Substitutions in a nanobody against a Pseudomonas DUF3144 protein

The surface this nanobody covers is made almost entirely of helices, with aliphatic, aromatic and charged side chains lying close together. It belongs to the target, a DUF3144 domain-containing protein from Pseudomonas.

Target sequence: MQTTDTALNSNTANAAALSQRLEAINEHVKASSASPAFKDATLKAGLAYAIFLTELEEGGTAHSEEQIQHLLERTEQHCHLYETEFTNLVKGSSEDE

Starting binder sequence: DVQLVESGGGLVQAGGSLGLSCAASGTISSYADMGWYRQAPGKQREMVATSFFFGMTIYADSAKGRFTISRDNAKNTVYLQMNSLKPEDTAVYYCNYFDPPGPSGEFDYWGQGTQVTVSS

Modelled complex:
């Protein structure tokens, strides 16, 4: 759904901010003591989000407004949980038997 | 290409409990989140609970303290235990499988929905 220029500009600004947060998270995870499986999963998920965010920042996507909002919301939640719970996430991956 | 099989809906009295389950099959991603949404007549679909691939969960305010999401990654199955049910919990409950976009673009899979009806 294409509604307004304001909605599109807001999504683009959100995408740019999320891209910066994702890059920081991915670099932190790469440098951490987390298990190889956790690092692989986190980096692959981060790459998938980054591809979408790049497409949105460039002004082109085939997705509906509802799909874009769902993806942006989920990406923000992903970033927030990593930023606030990183130590717990890393310990959990190491202790999983 | 993911298929979702939901079960557990039905009619229950207010104050009662009900358990939902949803099994995912097909091309399963280790990065997928799984969760439950619901939609009452005339309302927008809303998130009830989400289980992230990295193990954390979130709940809608209306579900906190009454509903519990859990996940069995070996079976690619997500569960929702609903306790202390109220008539306002009446809705179609949808399983969601959320796989962040890749080159193919498909990321958002939904089950067929299961009706939960809470009588007063």
């Amino acid at each position: 759904m294409q509604t307004t220029d304001t909605a599109l500009n807001s999504n683009t600004a959100n995408a740019a901010a999320l891209s910066q947060r994702l890059e920081a998270i991915n670099e932190h995870v790469k440098a951490s003591s987390a298990s190889p499986a956790f690092k692989d999963a986190t980096l692959k998920a981060g790459l998938a989000y980054a591809i979408f965010l790049t497409e949105l920042e460039e002004g082109g996507t085939a997705h509906s407004e509802e799909q874009i909002q769902h993806l942006l919301e989920r990406t923000e939640q992903h970033c927030h949980l990593y930023e606030t719970e990183f130590t717990n996430l890393v310990k959990g991956s190491s202790e999983d038997e | 290409d993911v298929q979702l099989v939901e079960s557990g809906g039905g009619l229950v009295q207010a104050g009662g409990s009900l358990g939902l389950s949803c099994a995912a099959s097909g091309t399963i991603s280790s990065y997928a989140d799984m969760g439950w949404y619901r939609q009452a007549p005339g309302k927008q679909r809303e998130m009830v609970a989400t289980s992230f691939f990295f193990g954390m969960t979130i709940y809608a305010d209306s579900a906190k303290g009454r509903f519990t999401i859990s996940r069995d990654n070996a079976k690619n199955t997500v569960y929702l235990q609903m306790n202390s049910l109220k008539p306002e919990d009446t809705a179609v409950y949808y399983c969601n499988y959320f796989d962040p976009p890749g080159p193919s673009g498909e990321f958002d899979y939904w089950g067929q929905g299961t009706q939960v009806t809470v009588s007063s």

Every structure and binding outcome here is predicted, and none is measured. Numbering runs sequentially along each chain, without an antibody scheme. Each candidate is made from the running best, and its substitutions carry forward only if it takes that place.

Problem: Do M34V, F98I and P100I together weaken binding?

Solution: No, they are predicted to strengthen it greatly, and this candidate becomes the running best. In CDR3, Phe98 lies against target Tyr49, His70, Leu71 and Arg74, while the smaller Ile98 keeps Tyr49 and Arg74. Position 100 moves from target Tyr49 to Lys44, and CDR1 position 34, previously without a steady contact, grazes target Arg74. Binder Asp33 trades its salt bridge to that arginine for a backbone hydrogen bond. The loops may settle better overall, but no single substitution can take the credit.

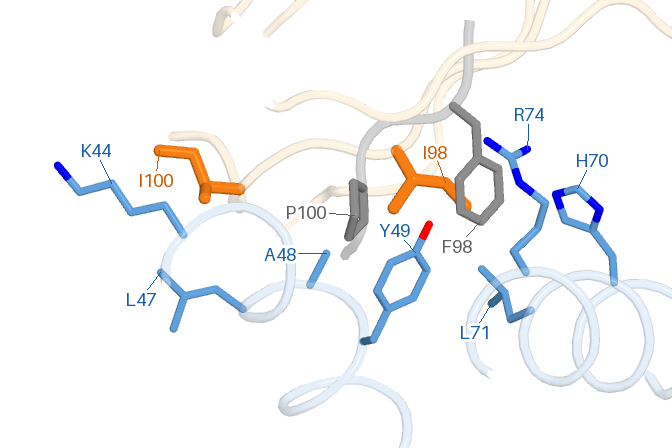
F98I and P100I near target Lys44, Tyr49 and Arg74, with old side chains gray, new ones orange and target residues blue. Each close-up shows one of several predicted models, with close polar atoms joined by dashes; some don't hold up in repeat predictions, and the text doesn't count them.

Problem: What verdict would you give I58V with I98F?

Solution: Unfavourable; predicted binding falls sharply. Ile58 in CDR2 rests on target Gln77, and Ile98 on target Tyr49 and Arg74. The candidate cannot be placed reliably, so its contacts are unknown. Valine may lose reach, or phenylalanine may crowd the altered CDR3.

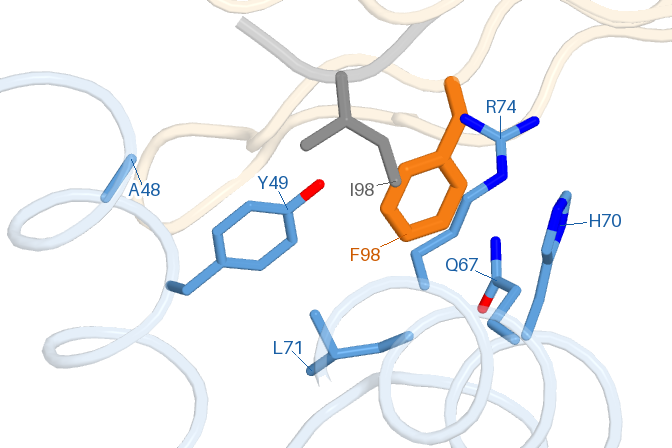
I98F beside target Tyr49, Leu71 and Arg74.

Problem: Is the combination of I98F, I100P and P101R an upgrade over the running best?

Solution: No, it is a large predicted downgrade, with no dependable bound structure. It undoes the earlier CDR3 substitutions and replaces Pro101, which sits against target Ile51. Arginine may suit that nonpolar spot poorly, though the reversions could matter as much.

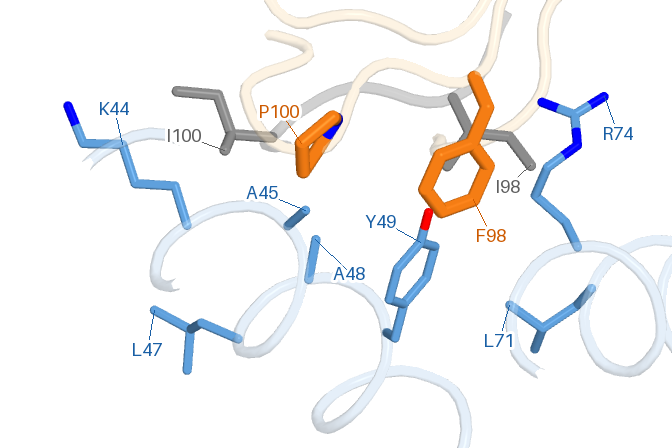
I98F and I100P near target Lys44, Tyr49 and Arg74.

Problem: Following F54I, how does the binder compare with the running best?

Solution: It is predicted to bind better, and becomes the running best. In CDR2, Phe54 contacts target Thr42, His78, Tyr82 and Phe86, whereas Ile54 meets target Phe38 and Leu89. Isoleucine's branched shape seems to fit this hydrophobic patch better, even though binder Tyr31 loses touch with target Ala45.

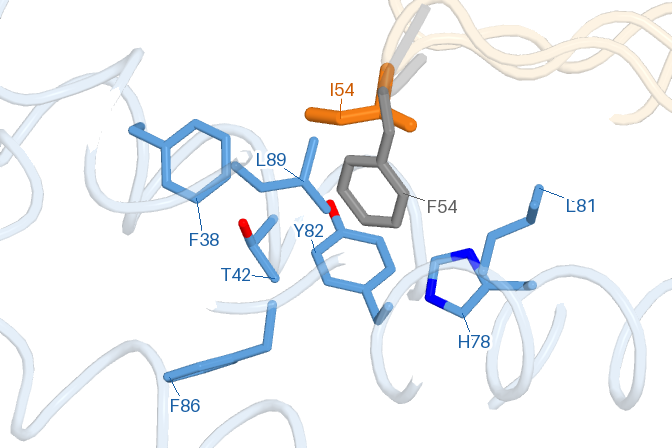
F54I among target Phe38, His78, Tyr82 and Leu89.

Problem: Do N96H and F107Y compromise binding relative to the running best?

Solution: Yes, severely in the prediction, which yields no trustworthy pose. In CDR3, Asn96 hydrogen-bonds to target His70 and Arg74, and Phe107 nestles against target Ala48, Phe52 and Leu71. A bulkier histidine could disturb those bonds, and tyrosine's hydroxyl could lack a partner in such nonpolar surroundings.

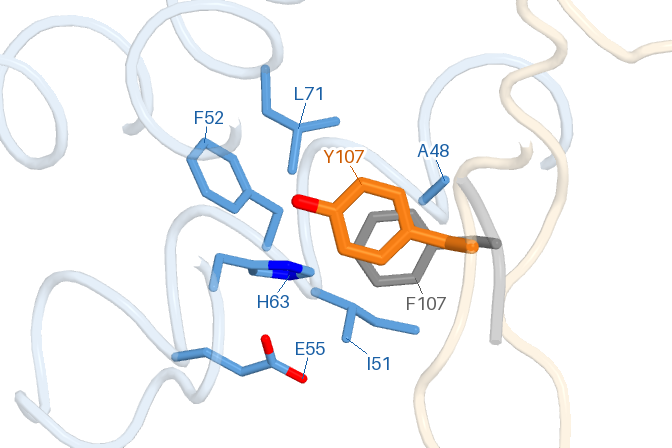
F107Y laid onto the earlier design's pose, near target Ala48, Phe52 and Leu71.

Problem: Say plainly whether G35R with I100V helps or harms binding.

Solution: It harms predicted binding greatly, leaving the binder's placement uncertain. Gly35 in CDR1 just brushes target Arg74, so arginine there may bring crowding and charge repulsion. Valine also shortens the side chain that leans on target Lys44.

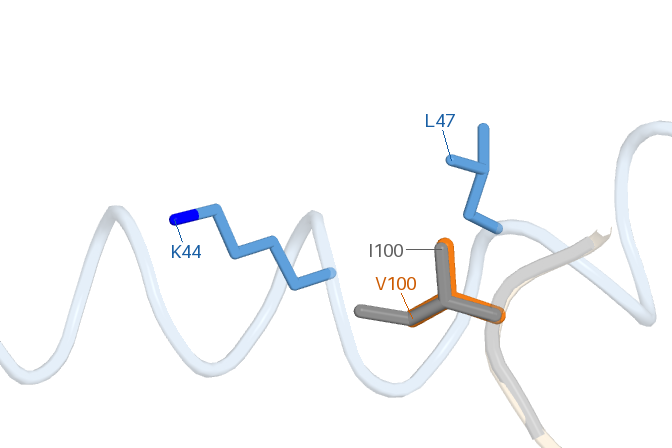
I100V laid onto the earlier design's pose, beside target Lys44 and Leu47.

Problem: Do I54Y and D99V weaken binding?

Solution: Yes, predicted binding is much weaker. Tyr54 gives up isoleucine's contacts with target Phe38 and Leu89 for His78, Leu81 and Tyr82, and hydrogen-bonds to that histidine. CDR3 position 99 loses its faint contact with target Ala48. Elsewhere, binder Tyr37 gains a hydrogen bond to target Arg74, while binder Tyr31 and Asp108 come off target Ala41 and Leu71, respectively. A ring at 54 may again fit less well, but D99V could share the blame.

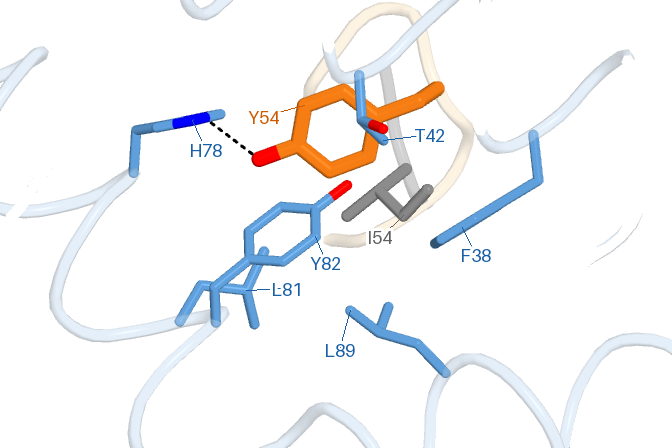
I54Y among target Phe38, His78, Leu81 and Tyr82.

Problem: What verdict would you give M56G with I58Y?

Solution: Favourable; predicted binding goes up, and this candidate becomes the running best. In CDR2, Tyr58 keeps isoleucine's contact with target Gln77 and adds a hydrogen bond to its backbone. Gly56 only skims target Leu81, where methionine rests against it. Binder Tyr37 gains a hydrogen bond to target Arg74 as binder Asn96 loses one to target His70. Glycine may make room for the tyrosine, but neither is tested alone.

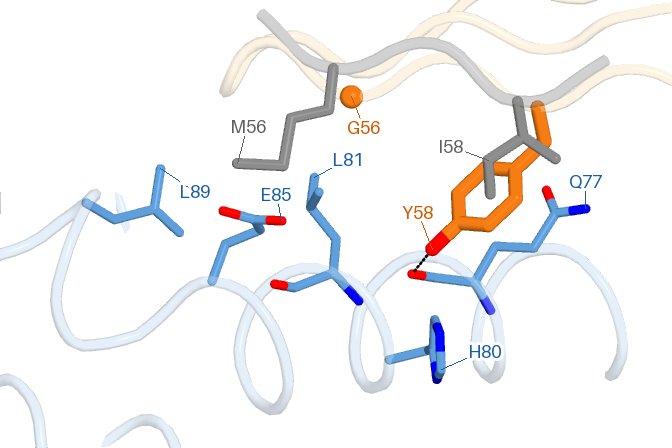
I58Y and M56G near target Gln77, His80 and Leu81.

Problem: Is D108R an upgrade over the running best?

Solution: No, it is a steep predicted downgrade, and no reliable complex emerges. Asp108 in CDR3 hydrogen-bonds to target His70 and touches Leu71. A long, positive arginine probably cannot replace this short hydrogen-bond acceptor.

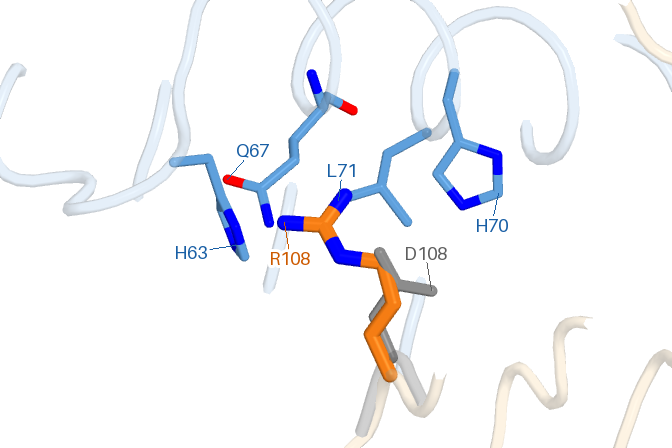
D108R laid onto the earlier design's pose, beside target His70 and Leu71.

Problem: Following Y31N and N96L, how does the binder compare with the running best?

Solution: It is expected to bind far worse, and its contacts are unresolved. Tyr31 in CDR1 covers target Ala41 and Lys44, a surface asparagine is probably too small to span. Leucine's side chain cannot make the hydrogen bond from Asn96 to target Arg74.

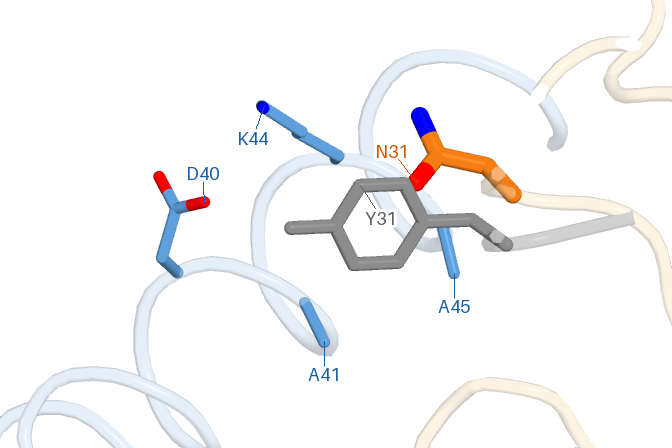
Y31N beside target Asp40, Ala41 and Lys44.

Problem: Do D33W and I98Q compromise binding?

Solution: Yes, modelled binding suffers badly, with no convincing pose. Asp33 in CDR1 hydrogen-bonds to target Tyr49 and has a backbone hydrogen bond with Arg74, while Ile98 lies against both and target Leu71. Tryptophan may overfill this site, and glutamine puts a polar group into a nonpolar contact.

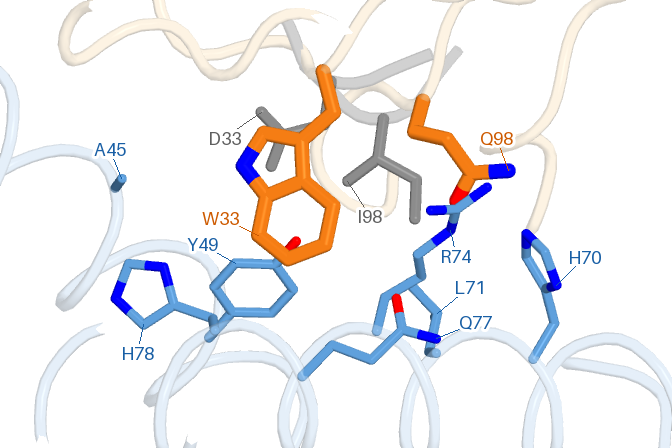
I98Q and D33W around target Tyr49, Leu71 and Arg74.

Problem: Do Y58K, P101L and D108E help or harm binding?

Solution: They harm it greatly in the prediction, which cannot settle the binder's position. Lysine removes the tyrosine bonded to the backbone of target Gln77. Leucine replaces a rigid proline lying on target Leu47 and Ile51, and glutamate lengthens the acid that meets target His70. Any of these could be responsible.

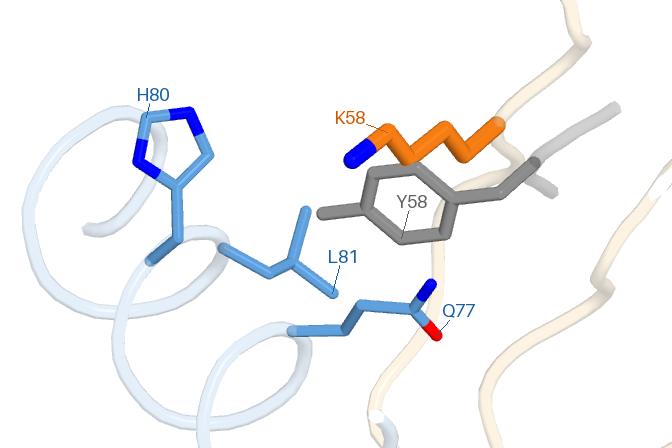
Y58K beside target Gln77, His80 and Leu81.

Problem: Do Y31F, D33Y and I54V weaken binding?

Solution: Yes, predicted binding drops a long way, and no new contacts can be trusted. Phe31 retains a ring for target Ala41 and Lys44, so it looks the mildest change. Tyr33 may disrupt the hydrogen bonding around target Tyr49 and Arg74, and Val54 may underfill the patch of target Phe38, Tyr82 and Leu89.

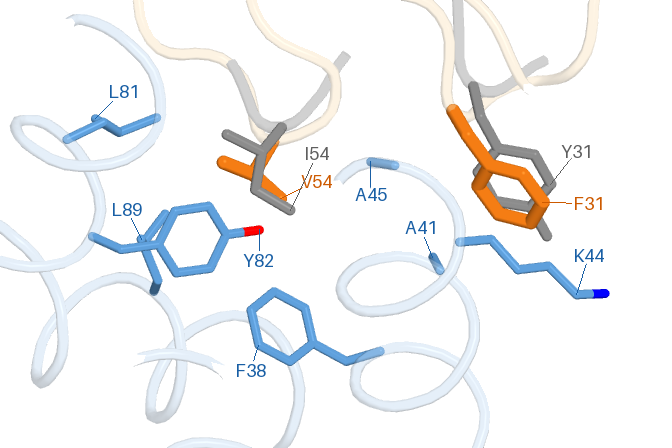
I54V and Y31F near target Phe38, Ala41, Lys44 and Leu89.

Problem: What verdict would you give F107D?

Solution: Strongly unfavourable; computed binding goes down and the pose becomes uncertain. Phe107 fills the space by target Ala48, Phe52 and Leu71. Aspartate probably loses that packing while placing a charge among hydrophobic side chains.

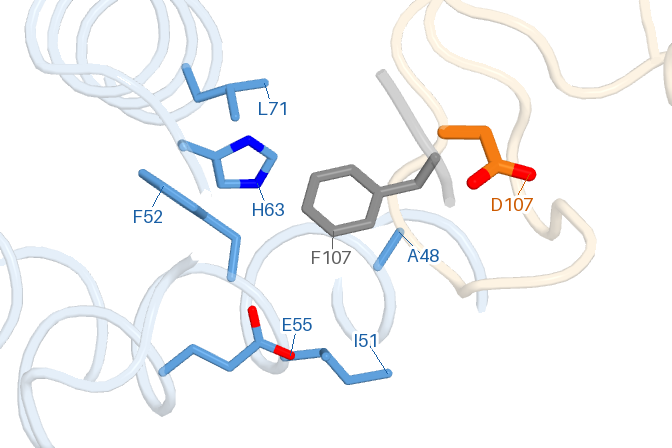
F107D among target Ala48, Phe52 and Leu71.

Problem: Is I100T with D108G an upgrade over the running best?

Solution: No, it is a major predicted downgrade, without a well-defined complex. Threonine offers less nonpolar surface to target Lys44. Glycine removes the side chain bonded to target His70 and may loosen CDR3. Their effects cannot be separated.

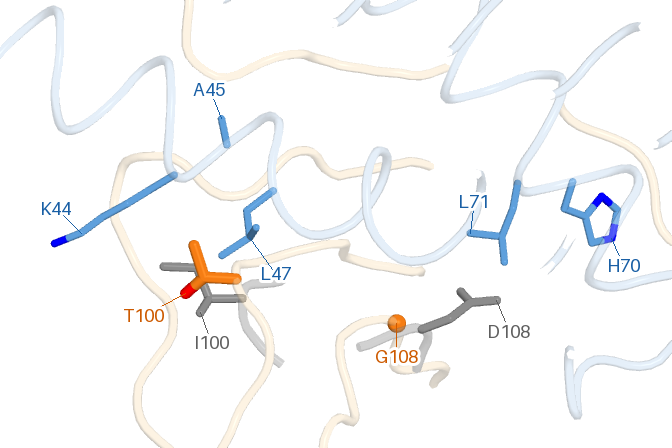
I100T and D108G near target Lys44, His70 and Leu71.

Problem: Following F53I, I54L and F107R, how does the binder compare with the running best?

Solution: It is predicted to bind far worse, and cannot be positioned with confidence. CDR2 loses the Phe53 ring covering target Ala41 and Ala45, and leucine reshapes the side chain facing target Phe38, Tyr82 and Leu89. Arg107, like aspartate before it, brings charge to a hydrophobic site, a plausible but unproven cause.

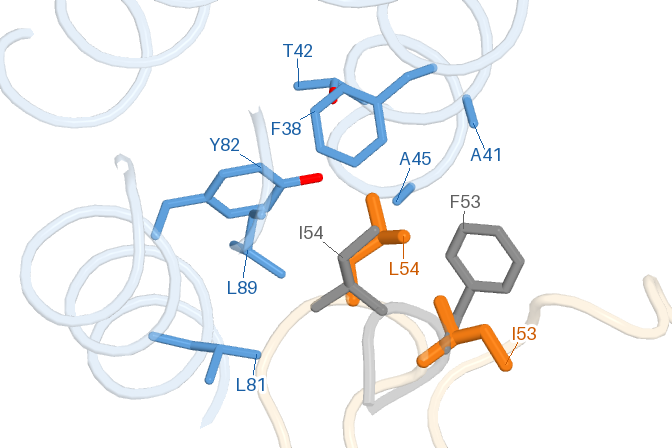
I54L and F53I laid onto the earlier design's pose, near target Phe38, Ala41, Ala45 and Tyr82.

The best design overall carries M34V, F54I, M56G, I58Y, F98I and P100I. It is predicted to bind far better than the start, with a confidently modelled interface.

Final binder sequence: DVQLVESGGGLVQAGGSLGLSCAASGTISSYADVGWYRQAPGKQREMVATSFFIGGTYYADSAKGRFTISRDNAKNTVYLQMNSLKPEDTAVYYCNYIDIPGPSGEFDYWGQGTQVTVSS

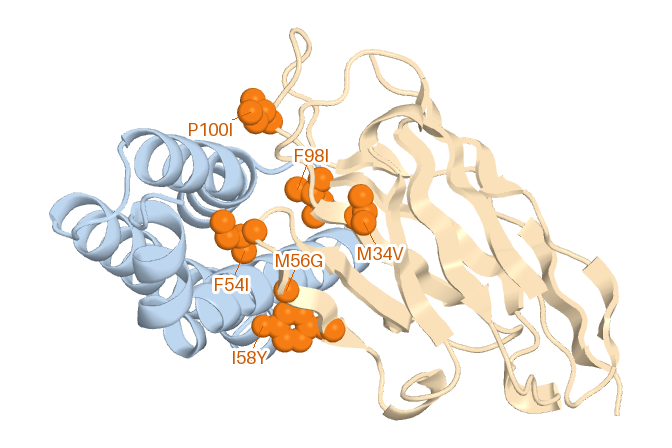
The whole final complex, with the target pale blue, the binder pale orange and side chains that differ from the start as orange spheres.

The predictions favour hydrophobic contacts arranged around a polar core. In CDR2, they prefer isoleucine to phenylalanine at 54, against target Phe38, Tyr82 and Leu89. Binder Phe53 covers target Ala41 and Ala45, and Tyr58, paired with Gly56, reaches the backbone of target Gln77. In CDR3, they favour nonpolar side chains: Ile98 on target Tyr49, Ile100 on target Lys44, Pro101 on target Leu47 and Ile51, and Phe107 on target Ala48, Phe52 and Leu71.

The polar core joins binder Asp33, Tyr37, Asn96 and Asp108 to target Tyr49, His70 and Arg74, and the predictions favour keeping these hydrogen-bonding side chains. The clearest things to avoid are aspartate at binder position 107 and arginine at 108, each tested alone. Extra bulk at 33, 35 or 96 and loss of the ring at 31 also look risky, although that evidence comes only from combined substitutions.